The target is a putative secreted protein from Actinomycetes.

Target sequence: MAKPVRARRLTEDEGRRLLNYVRRGKQGTIRMRRAMITLASSSGTPAPSIARLVAADPDTVRDVIHDFNARGLAALGPS

Starting antibody Fv, with heavy (HC) and light (LC) chains each numbered sequentially: VH: DVQLQESGPSLVKPSQTLSLTCSVTGDSIGNDIWSWIRKFPGNRLEYMGYVDDEDDTGYNPSLKSRISITRDTSKNQYYLDLNSVTTEDTATYYCANDNSKYWGQGTLVTVSA VL: DIVLTQSPATLSVTPGNSVSLSCRASQSVSEGLHWYQQKSHESPRLLIKYVSGRVSGIPSRFSGSGSGTDFTLSINSVETEDFGMYFCQQIFDDHATFGGGTKLEIK

The predicted pose of the binder on its target:
Amino acid sequence: MAKPVRARRLTEDEGRRLLNYVRRGKQGTIRMRRAMITLASSSGTPAPSIARLVAADPDTVRDVIHDFNARGLAALGPS
Amino acid sequence: DVQLQESGPSLVKPSQTLSLTCSVTGDSIGNDIWSWIRKFPGNRLEYMGYVDDEDDTGYNPSLKSRISITRDTSKNQYYLDLNSVTTEDTATYYCANDNSKYWGQGTLVTVSA
Amino acid sequence: DIVLTQSPATLSVTPGNSVSLSCRASQSVSEGLHWYQQKSHESPRLLIKYVSGRVSGIPSRFSGSGSGTDFTLSINSVETEDFGMYFCQQIFDDHATFGGGTKLEIK
């Protein structure tokens, strides 16, 4: 069984910036969705549950989480 | 079924601007991030940059002063402009979506006097 | 710039045998490493994302491993449709640099 992917622990600055994207970002954008995914994953929500909540393919959710773990907040932009 | 197709001139003179169009069918470009990649003679690949769903762009630093990527959602197209080309810009140019699932077939652009 | 060095430049193999292709980064790229295949007259095709994540539809004979600076694409029991170019790509920085490629050819 493949291990579930989870966003690493956020720094305080990362948490603040992600919340800012969610709260003040333009609704419906890819960047805002990626911020929501990262916040939810870092809080322990599993990728399949996140996918249902944001209406995204589970593979897309896993990619966002992997990208965040690889390069931090740059992952809100394209890979 | 999403399809991408590059179009534009196959020959450009040095110092001119190389302008290409990527036409997308089968989905709206407003829902993804769109990229340009090029392959030089000798099989070296270079990621050039992207335009996202907010019209924000990111460019390879080696191209930043010369490159512009834009989109037109009403035509479902996005564009590459590369200014001040030299023969070193001769390459096959590809358009692709963000997760690299969809690619155009590529168009060869030769920069020659 | 992050330099990705792929080796060998050319790898000759008899179908049915297994091979490993190397990609080494000049500095750590964490898990931000992808693998692409490009056959003659075709566009690149993403095989493996984030070191070991095989893309849907890619045969299970392809696998990726490694971390940090040393990465490997493994092809177990090479088939004739596998011949072509293989590229690694790092997505750690703004350049999204590709390696120089390995040509996989029939022995």

All structures and outcomes here are computed predictions, not measurements.

## Design 1: LC E31

Would the LC E31->D variant hurt the binder's grip on the target? Yes, predicted binding is far weaker than for the starting design, our first running best.

In CDR-L1, E31 hydrogen-bonds to target H66 and rests against A70. Aspartate keeps the charge but is one carbon shorter, so it may fall short of the histidine. The variant has no reliable pose to check this against.

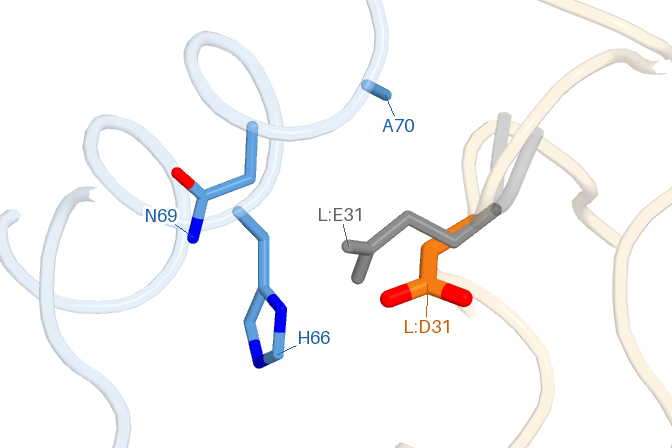
LC E31->D beside target H66, N69 and A70, with the old side chain gray, the new one orange and the target blue. The close-ups each come from a single predicted structure, whose polar contacts are dashed; only those that persist from model to model count as bonds in the text.

## Design 2: HC D53 and LC Y50

Say we engineer in HC D53->N and LC Y50->F. Gain, loss, or no real change? A large predicted loss against the running best.

HC D53, in CDR-H2, lies against target T29 and I30 and hydrogen-bonds to the I30 backbone. LC Y50, in CDR-L2, covers target D63, H66 and D67 and hydrogen-bonds to D67. Asparagine removes a charge and phenylalanine removes a hydroxyl. The complex becomes uncertain, and either change could be responsible.

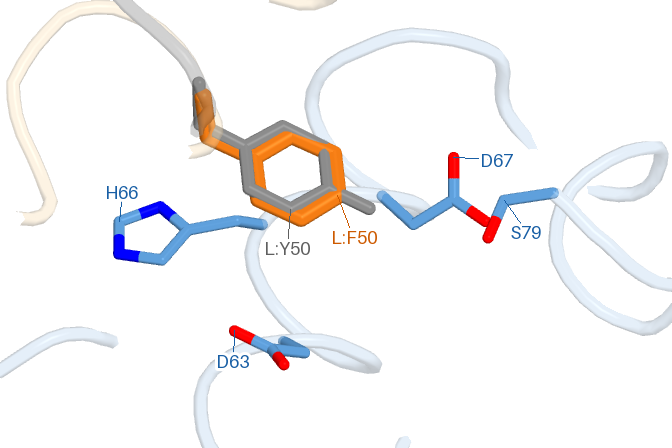
LC Y50->F with target D63, H66 and D67.

## Design 3: HC D53 and HC D98

Does pairing HC D53->Y with HC D98->S disrupt association with the target? Yes, predicted association falls far below the running best, with no dependable pose.

Tyrosine puts a bulky ring where D53 meets the target's I30 backbone. In CDR-H3, D98 forms a salt bridge with target R34, touches P78 and hydrogen-bonds to the S79 backbone, and serine cannot supply that bridge. Crowding and lost charge are both plausible causes.

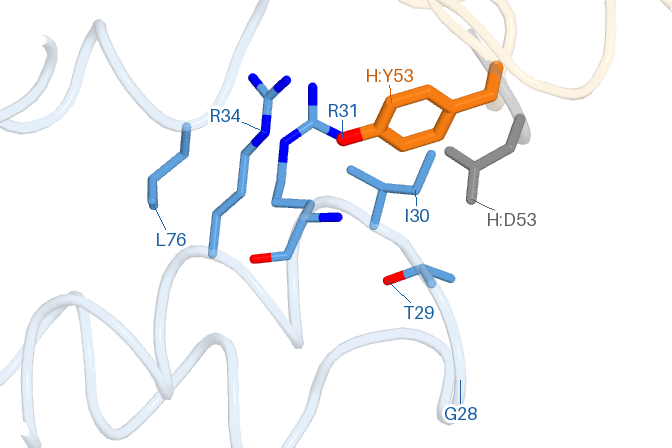
HC D53->Y near target T29, I30 and R31.

## Design 4: HC E54 and LC E31

Would HC E54->Y together with LC E31->Y loosen the binder's hold? Yes, the modelled hold is much weaker than the running best's.

HC E54, in CDR-H2, sits against target T29, close to the positive R31, while LC E31 bonds to H66. Both flexible acids become large neutral rings, and no trustworthy pose emerges. Their shares of the loss can't be separated.

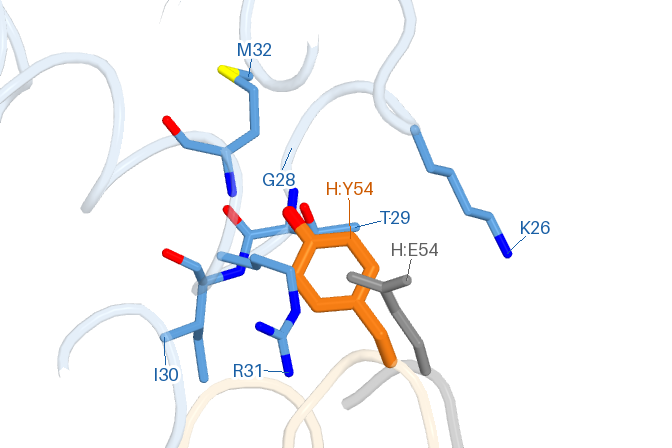
HC E54->Y, laid onto the earlier design's pose, near target T29 and R31.

## Design 5: LC S30

Suppose we make LC S30->K. Does binding rise, fall or stay put? It is predicted to stay about the same, and the running best is unchanged.

S30, in CDR-L1, rests on target A70, whereas lysine only grazes it. A long, flexible side chain can probably turn its charge toward solvent here, costing little and adding little.

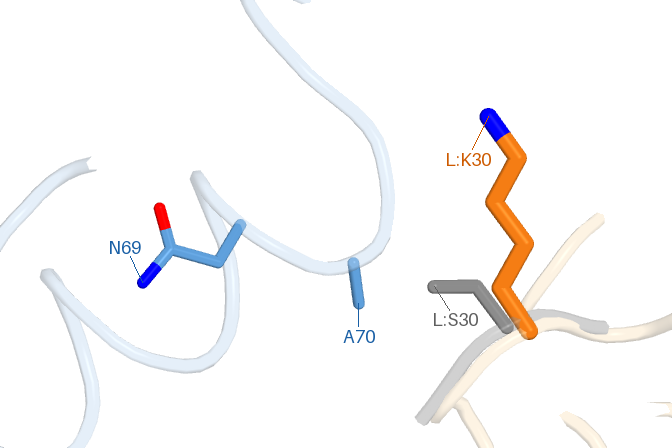
LC S30->K beside target N69 and A70.

## Design 6: HC N31 and LC S30

Does combining HC N31->K and LC S30->D disrupt association? Yes, the computed association is far poorer than the running best's, and the binder's placement is unclear.

HC N31, in CDR-H1, only brushes target I30, and LC S30 touches A70. Lysine may be unwelcome near the target's positive R31 and R34, or aspartate near the helix carrying D67. The original light contacts don't explain so large a drop.

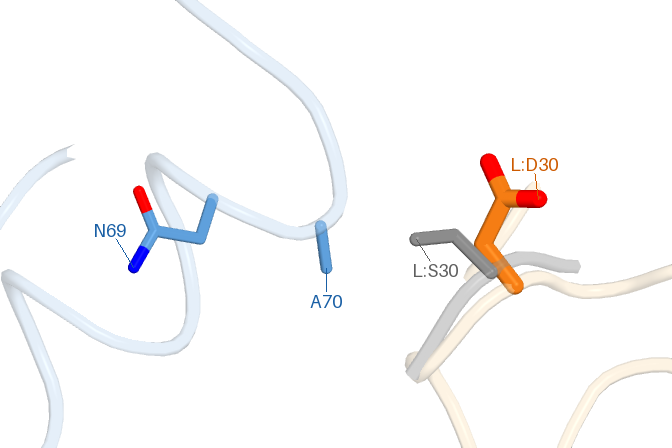
LC S30->D beside target N69 and A70.

## Design 7: HC D52

Would HC D52->G weaken the binder's grip? Yes, predicted binding drops far below the running best.

D52, in CDR-H2, makes a salt bridge with target R31. Glycine removes the side chain and may also loosen the loop, and no convincing pose remains. As this is the only change, it points to the aspartate as an anchor.

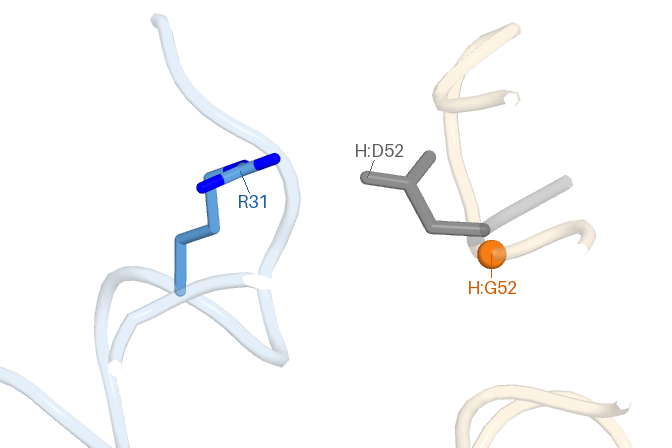
HC D52->G opposite target R31.

## Design 8: LC K49

Say we swap in LC K49->H. Gain, loss, or neither? A steep predicted loss against the running best, with no well-defined complex.

K49 is a framework residue, yet it forms salt bridges with target D59 and D63 and lies against D63. Histidine is shorter and mostly uncharged at neutral pH, so it probably lacks both the reach and the charge this acidic patch calls for.

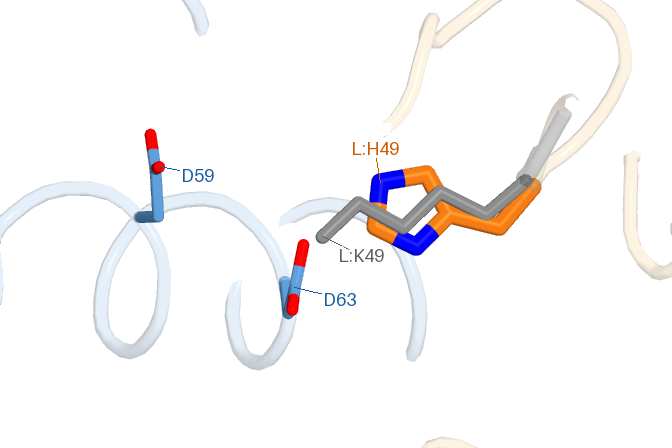
LC K49->H opposite target D59 and D63.

## Design 9: HC E54

Does HC E54->H interfere with association? Yes, modelled association is much worse than for the running best, and the pose is unresolved.

E54's contact with target T29 looks modest, but K26 and R31 make the neighborhood positive. Histidine, like the earlier tyrosine, replaces a negative charge with a ring. The acid may matter more than its direct contact suggests.

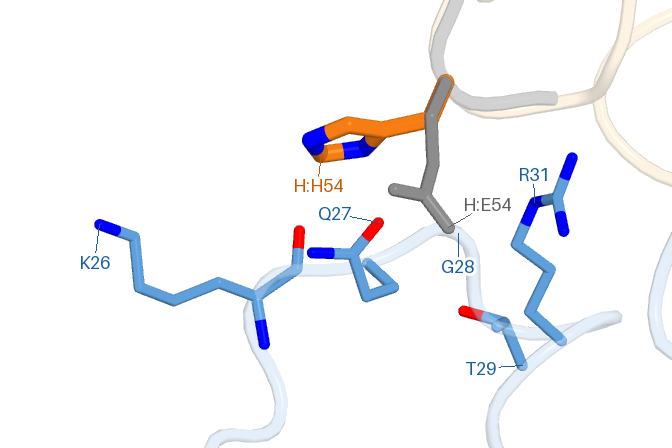
HC E54->H near target K26, T29 and R31.

## Design 10: HC D53 and LC K49

Would HC D53->S with LC K49->E hurt the grip? Yes, predicted binding is far weaker than the running best's, with no credible pose.

Serine shortens and neutralizes the side chain that bonds to the target's I30 backbone. Glutamate faces target D59 and D63 with a like charge, which should repel them. That fits the histidine result at LC 49, though the serine may contribute too.

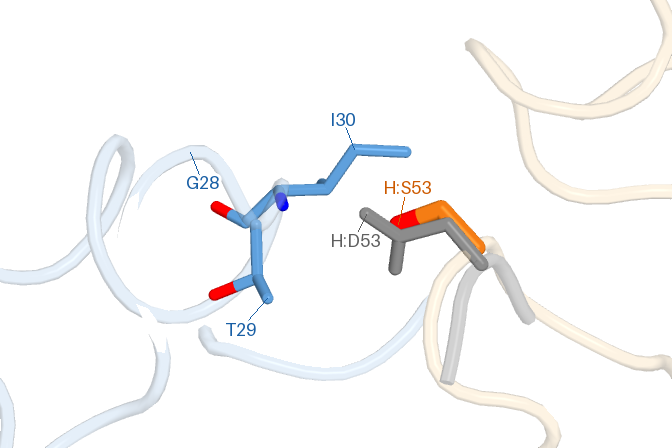
HC D53->S, laid onto the earlier design's pose, beside target G28, T29 and I30.

## Design 11: LC I91

What if we introduce LC I91->K: gain, loss, or no real change? A predicted gain, and this becomes the running best.

In CDR-L3, I91 only skims target D67, R71 and S79. Lysine settles against S79, and LC Y50 gains a hydrogen bond to the target's D63 backbone. A longer, polar side chain may suit these polar surroundings better, although no salt bridge from it appears.

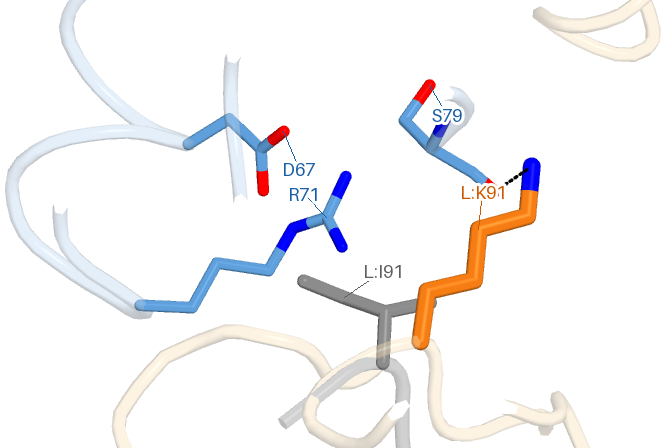
LC I91->K among target D67, R71 and S79.

## Design 12: HC Y50

Does HC Y50->N, added to the running best, disrupt association? No, association is predicted to improve, so this change is carried forward with LC K91.

Both tyrosine and asparagine at this CDR-H2 position sit against target P78, so the contacts don't explain the gain. The smaller residue may give the target's tail more room while still touching it.

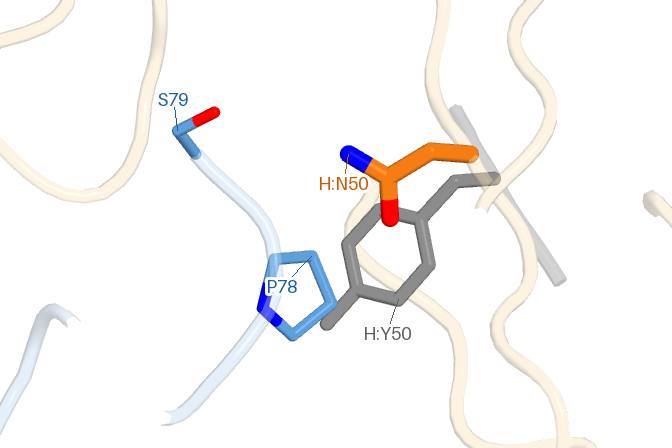
HC Y50->N beside target P78 and S79.

## Design 13: HC N50 and LC D93

Would HC N50->S plus LC D93->L cost the binder some grip? Yes, predicted binding weakens, and the running best stands.

Serine only brushes target P78 and S79, and HC D52 and D56 take up contact with P78. In CDR-L3, leucine makes no lasting contact where D93 grazed target R71. The light chain also loses S30's contact with A70, E31's bond to H66 and K91's contact with S79. The binder may have shifted, but neither change can be singled out.

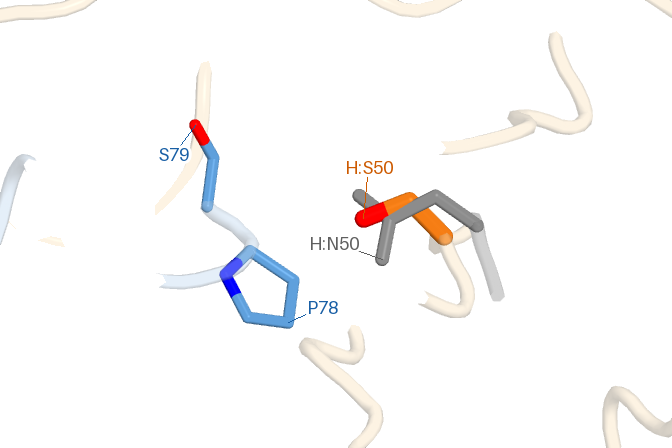
HC N50->S beside target P78 and S79.

## Design 14: HC G58 and LC S30

Say we add HC G58->V and LC S30->K to the running best. Does binding gain, lose or hold? It is predicted to gain, and both changes enter the new running best.

In CDR-H2, G58 has no stable contact, while valine meets target P78, a natural nonpolar partner. HC I33 and N50 give up P78, and LC K91 leaves S79. LC K30 rests on A70, as serine did. The lysine alone made little difference earlier, which hints at the valine, but that was in a different background and valine is never tried alone.

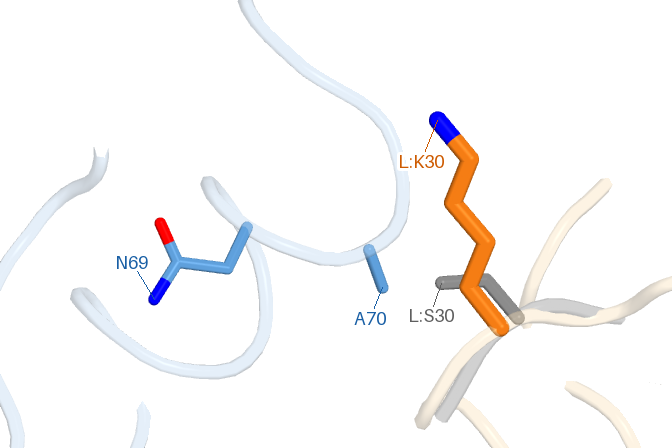
LC S30->K beside target N69 and A70.

## Design 15: HC D98

Does HC D98->Q disrupt association? Yes, predicted association is weaker, so the running best keeps D98.

The salt bridge with target R34 becomes a hydrogen bond, and HC I33 regains contact with P78. A neutral amide can still reach the arginine but apparently doesn't replace the attraction of a full charge, which also fits the earlier design with serine here.

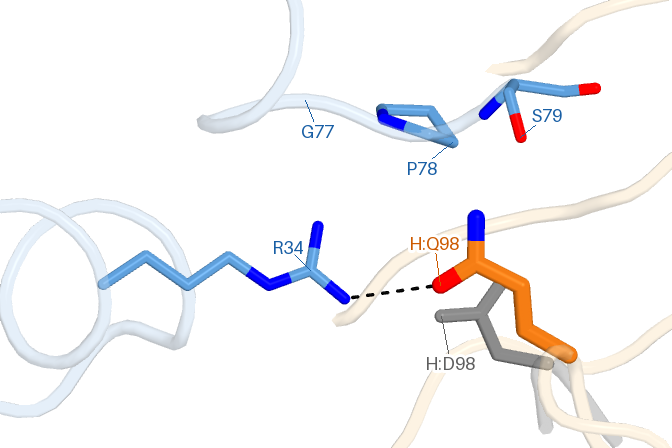
HC D98->Q near target R34, P78 and S79.

## What this target wants

The best design overall is design 14, which carries HC Y50->N, HC G58->V, LC S30->K and LC I91->K. It is predicted to bind far better than the start, with a confidently modelled interface.

Final sequence: VH: DVQLQESGPSLVKPSQTLSLTCSVTGDSIGNDIWSWIRKFPGNRLEYMGNVDDEDDTVYNPSLKSRISITRDTSKNQYYLDLNSVTTEDTATYYCANDNSKYWGQGTLVTVSA VL: DIVLTQSPATLSVTPGNSVSLSCRASQSVKEGLHWYQQKSHESPRLLIKYVSGRVSGIPSRFSGSGSGTDFTLSINSVETEDFGMYFCQQKFDDHATFGGGTKLEIK

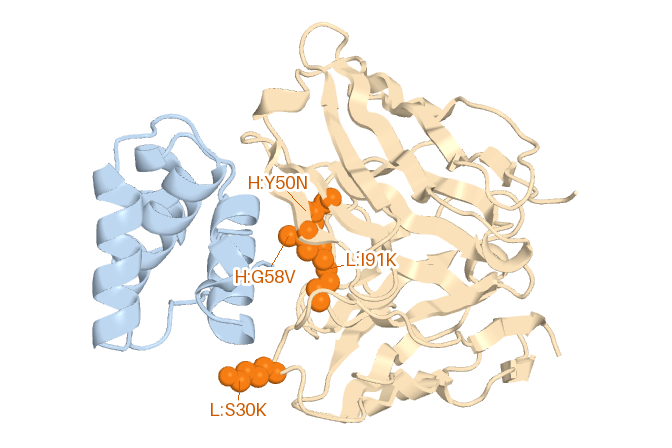
The whole final complex, with the target pale blue, the binder pale orange and the changed side chains as orange spheres.

The predictions favor matching charges on both sides of the site. The target's arginines want heavy-chain acids: in the final model HC D52, E54 and D56 bridge to R31, and HC D98 to R34. The target's D59 and D63 want the long, positive LC K49.

Around these anchors, HC D53 bonds to the target's I30 backbone and HC I33 lies against I30. LC Y50 covers D63, H66 and D67, and LC F92 meets A70 and R71. HC D53 and LC Y50 seem worth keeping, though they were only changed in pairs.

The room for improvement lies near the target's tail, where the predictions favor asparagine at HC 50, lysine at LC 91 and, less certainly, valine at HC 58 against P78. LC 30 accepts serine or lysine.

They disfavor removing the heavy-chain acids, neutralizing or reversing LC K49, and shortening LC E31, even though its bond to H66 is not among the final contacts.